Student: The target is a bacterial winged helix-turn-helix transcriptional regulator: MLTIASRIEVMNRLGRAMADPTRSRILLSLMRKPGYPARLAHDLGLTRTNVSNHLTCLRGCGIVVAEPEGRRTRYKIADPHLSAALDALIDVTLAVDEGVPCIDECRRAL

The starting design is a 65-residue minibinder: NNMTKKELKQDLKLIIEDLKNAFEMFQEMLKSGKASKEQLREVIEEMIFLATYIKELIAKLKAMA

Where do they meet?

Tutor: At a site rich in arginine. On binder helix 1, D11, L14, I15 and D18 gather around target T47, R48 and T49, while N21, E24 and M25 face target E69, R71 and R72. On helix 2, E46 pairs with target R39 and R72, and F49 and Y53 lie against target A38 and H42. All structures and binding outcomes here are computer predictions, not measurements.

Student: Suppose the binder takes D18Y and E46T. What happens to binding?

Tutor: Predicted binding falls sharply. D18 forms a salt bridge with target R48, and E46 does so with R39 and R72. With both charges gone, the variant cannot be placed reliably. Losing those pairings is the likely cause, though this variant cannot separate the two mutations. The starting design remains our template, the best so far.

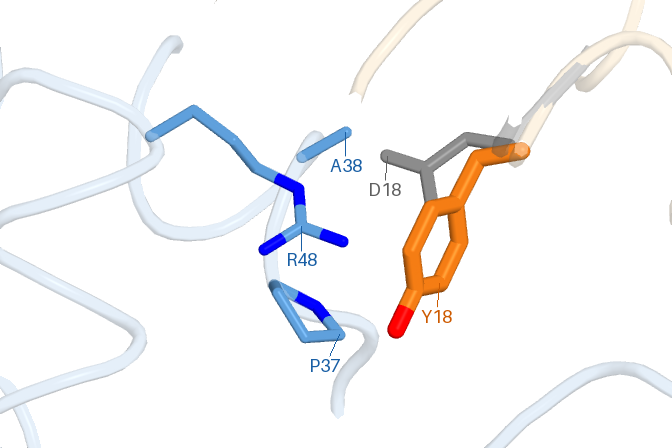
D18Y, overlaid on the earlier design's pose near target P37, A38 and R48, with the old side chain gray, the new one orange and target residues blue. The close-ups each come from a single predicted structure, whose polar contacts are dashed; the text counts only contacts that most of the models share.

Student: Does the variant with N21D and L30I bind less or more avidly than the template?

Tutor: More avidly, by prediction. Binder N21 touches target R71 and hydrogen-bonds to its backbone. D21 keeps the contact without that bond, and binder E46 gains packing against target R72. Position 30 has no lasting target contact either way. A negative charge near arginines plausibly helps, but neither mutation is tested alone. Both enter the template.

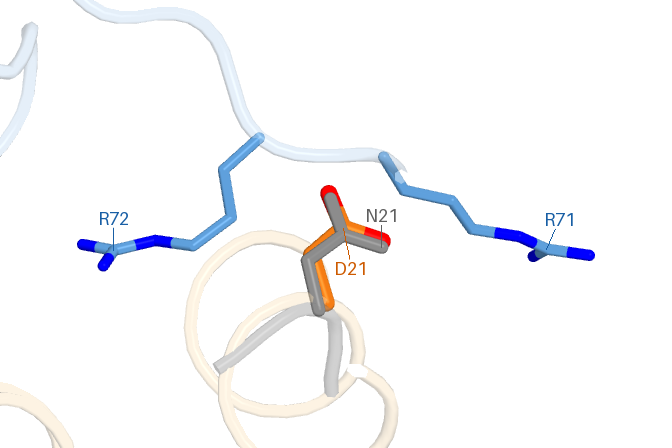
N21D beside target R71 and R72.

Student: What is the net effect of F49E?

Tutor: A large predicted loss in binding. The F49 ring rests against target A38, R39 and H42. Glutamate trades that packing for a salt bridge to R39, and binder Y53 loses touch with H42. Even at this positively charged site, an ion pair apparently cannot replace the ring's broad surface.

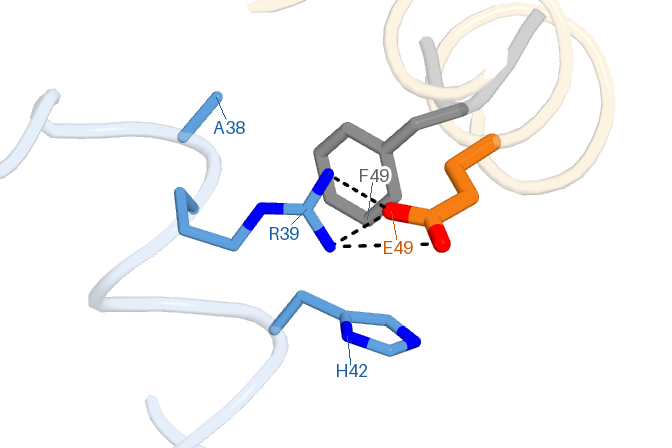
F49E with target A38, R39 and H42.

Student: Does Q10A with I15Y improve binding, or is it a liability?

Tutor: It's a predicted liability. Binder position 10 only grazes target T49, before and after. I15 lies against target R48, and tyrosine reaches A38 as well, but binder E46 loses its salt bridge and packing with R72. The larger ring may shift how the helices sit.

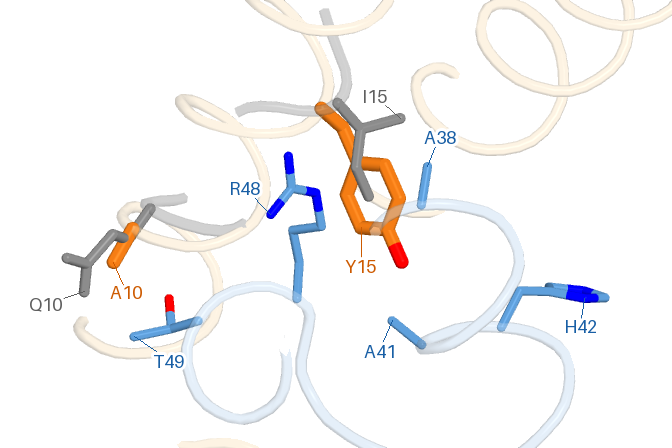
I15Y and Q10A among target A38, A41, H42, R48 and T49.

Student: Does the D18M variant retain less affinity than the template?

Tutor: Yes, it is expected to retain far less. Methionine has no charge to continue the aspartate's salt bridge with target R48, and no dependable bound arrangement emerges. As a single mutation, this suggests that the pairing anchors helix 1.

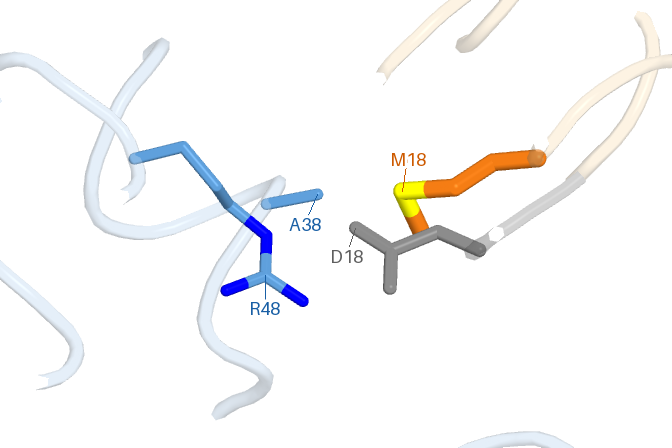
D18M near target A38 and R48.

Student: How would you describe the impact of F49L?

Tutor: Negative, according to the prediction. Leucine keeps the ring's contacts with target R39 and H42 but misses A38. Binder Y53 leaves H42 and gains a hydrogen bond to the backbone of target L46. Being hydrophobic seems insufficient here without the ring's size and shape.

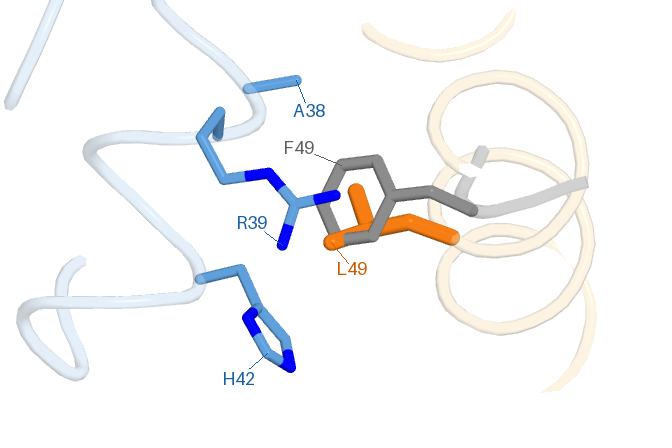
F49L beside target A38, R39 and H42.

Student: What happens to binding with F49A?

Tutor: Computed binding drops steeply, and the binder's placement becomes uncertain. A lone methyl group presumably cannot cover the surface that phenylalanine spans across target A38, R39 and H42.

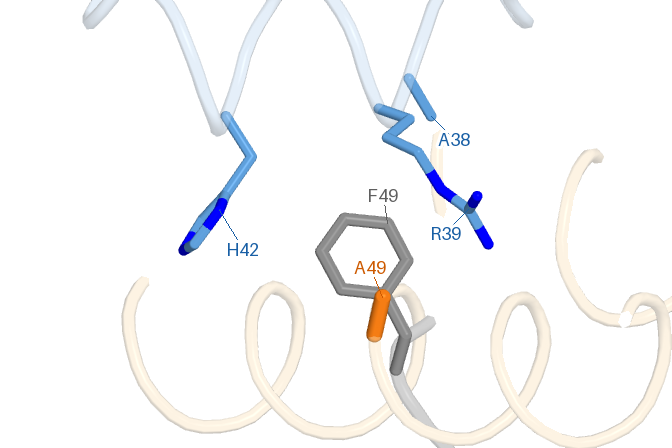
F49A with target A38, R39 and H42.

Student: Would the E46R variant bind less or more avidly?

Tutor: Far less avidly, the prediction says. Binder E46 forms salt bridges with target R39 and R72, and with arginine there, no convincing complex appears. The reversed charge probably turns attraction into repulsion.

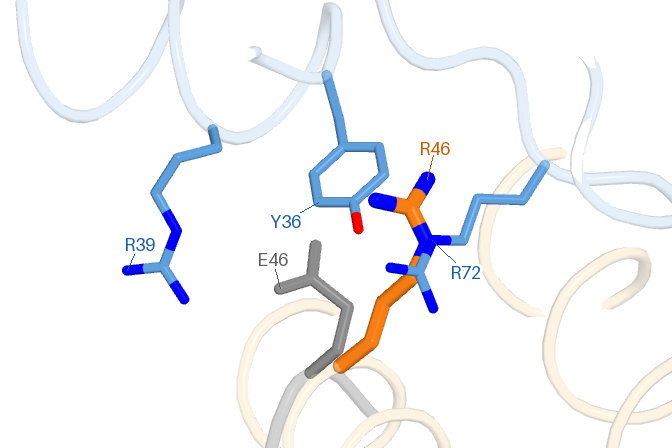
E46R near target Y36, R39 and R72.

Student: And the net effect of E46N?

Tutor: A net loss in modelled binding. Asparagine gives up both salt bridges and only brushes target R72. Elsewhere, binder E28 and E42 gain bridges to target R71 and R72, respectively. Those, and the absence of repulsion, may explain why it costs less than arginine.

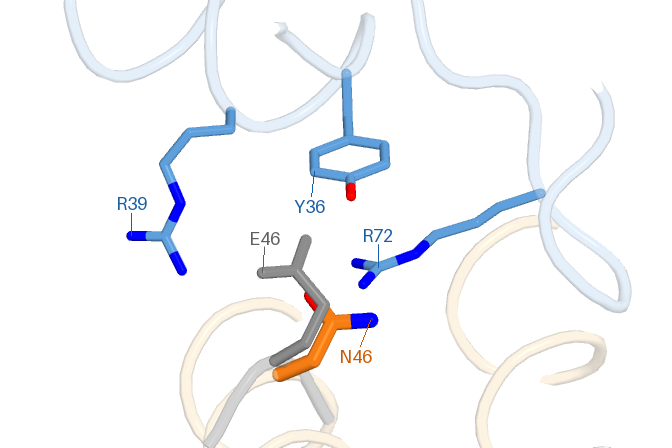
E46N near target Y36, R39 and R72.

Student: Is I15Y with K60E an improvement or a liability?

Tutor: A liability for predicted binding. Tyrosine again adds target A38 to isoleucine's R48 contact, while position 60, on helix 2, makes no stable contact with either charge. Suspicion falls on the recurring tyrosine, but the contacts don't explain the loss.

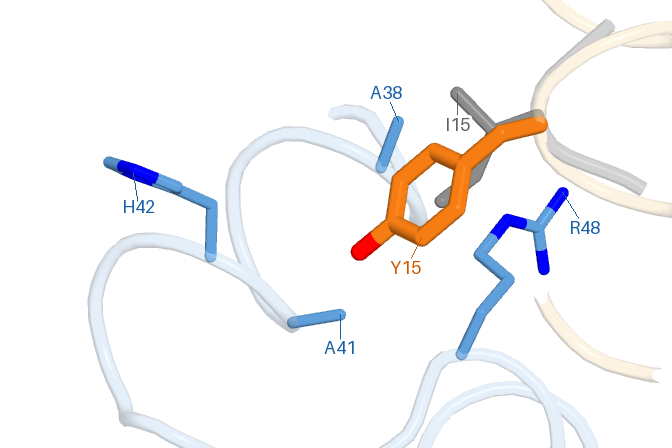
I15Y among target A38, A41, H42 and R48.

Student: Does the Q10S variant retain less affinity?

Tutor: No, its predicted affinity is about the same. Serine, like glutamine, just skims target T49, so this side chain seems to contribute little. The template keeps Q10.

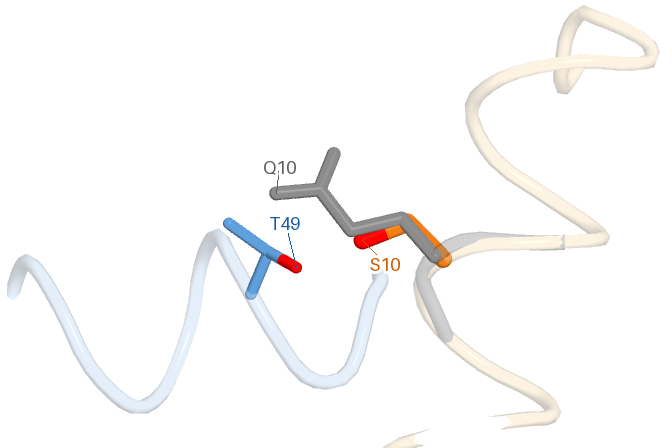
Q10S beside target T49.

Student: What impact does F49K have?

Tutor: A strongly negative one on computed binding, with no trustworthy bound position. Lysine lacks the flat face that phenylalanine lays against target A38, R39 and H42, and its charge may repel R39.

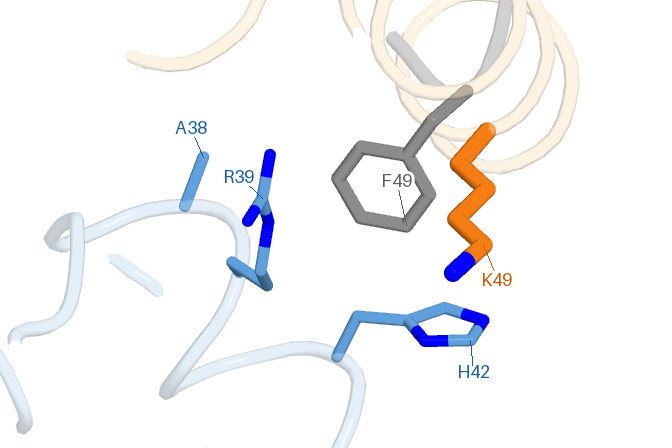
F49K with target A38, R39 and H42.

Student: If L14A and I15Y go in together, what happens?

Tutor: Predicted binding decreases. Binder L14 touches target R48 and T49, whereas alanine reaches only R48, and binder D11 loses its hydrogen bonds to T49. Y15 keeps the R48 contact and adds packing on A38 and hydrogen bonds to the backbones of target A38 and H42. The looser hold on T49 may outweigh those gains, although the tyrosine could itself be costly.

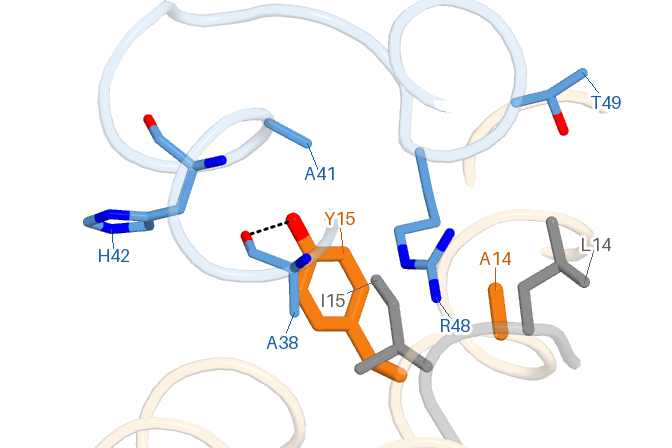
L14A and I15Y among target A38, A41, H42, R48 and T49.

Student: Does the variant with Q10S and F49T bind less or more avidly?

Tutor: It is expected to bind far less avidly, and its position on the target is unresolved. Q10S alone is about neutral, which points to F49T. A short, polar threonine probably cannot reproduce the ring's packing across target A38, R39 and H42.

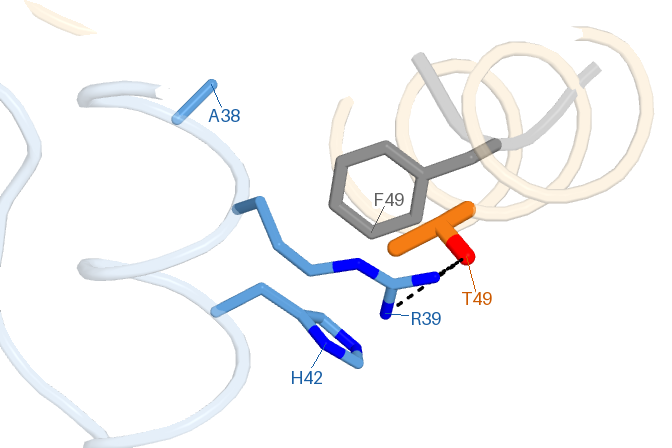
F49T beside target A38, R39 and H42.

Student: What is the net effect of giving the template M25D?

Tutor: A net gain in predicted binding. Binder M25 leans on target E69. Aspartate instead nestles against G70 and R71, hydrogen-bonds to the backbones of R71 and R72, and forms a salt bridge with R72. Binder E46 lets go of R72 and meets target Y36, while binder V43 now touches R72. A short carboxylate seems to suit this turn because it can both accept backbone hydrogen bonds and pair with arginine. M25D joins the template.

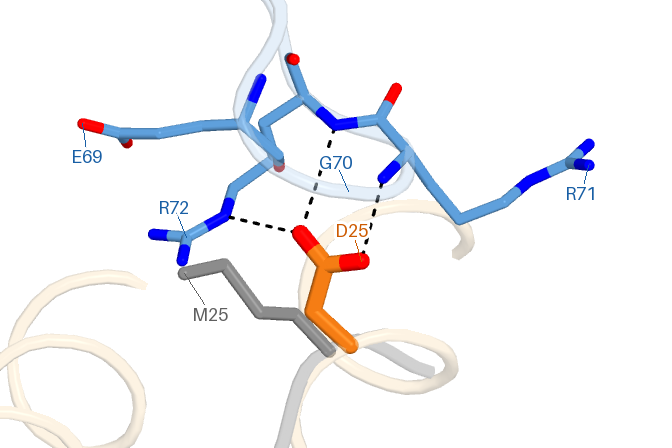
M25D with target E69, G70, R71 and R72.

Student: Does I15G with F49Y help binding or hurt it?

Tutor: It is predicted to hurt badly. Glycine loses isoleucine's contact with target R48 and may destabilize helix 1. Y49 still meets target A38 and H42 but no longer R39. Binder E46 also loses its bridge to R39, and Y53 its contact with H42. Either mutation, or both, could be responsible.

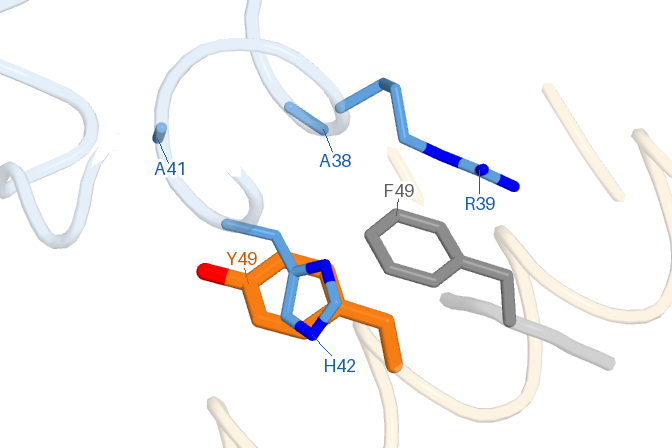
F49Y among target A38, R39, A41 and H42.

Student: Which design comes out best overall?

Tutor: The template carrying N21D, L30I and M25D, predicted to bind far better than the starting design: NNMTKKELKQDLKLIIEDLKDAFEDFQEMIKSGKASKEQLREVIEEMIFLATYIKELIAKLKAMA

Its interface is modelled with confidence and also includes a salt bridge from binder E42 to target R74.

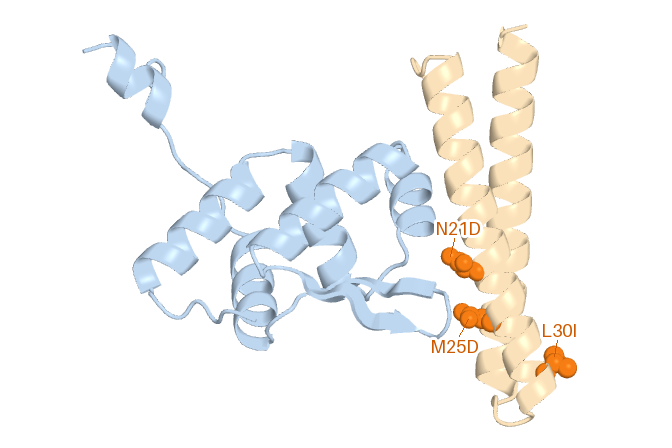
The final complex, with the target pale blue, the binder pale orange and side chains that differ from the start as orange spheres.

Student: So what does this target want from a binder?

Tutor: The predictions favor acidic side chains facing its arginines: binder D18 at target R48, E46 at R39, D25 at the R71 and R72 turn, and probably D21 beside R71. They also favor phenylalanine at binder position 49, lying across target A38, R39 and H42, with Y53 alongside. L14 and I15 look worth keeping near target R48, though they change only in paired mutations, while position 10 tolerates serine. The predictions argue against removing the negative charge at 18 or 46, or putting a smaller or charged residue at 49. They also warn against trusting extra contacts alone, since Y15 adds some, yet every variant carrying it fares worse.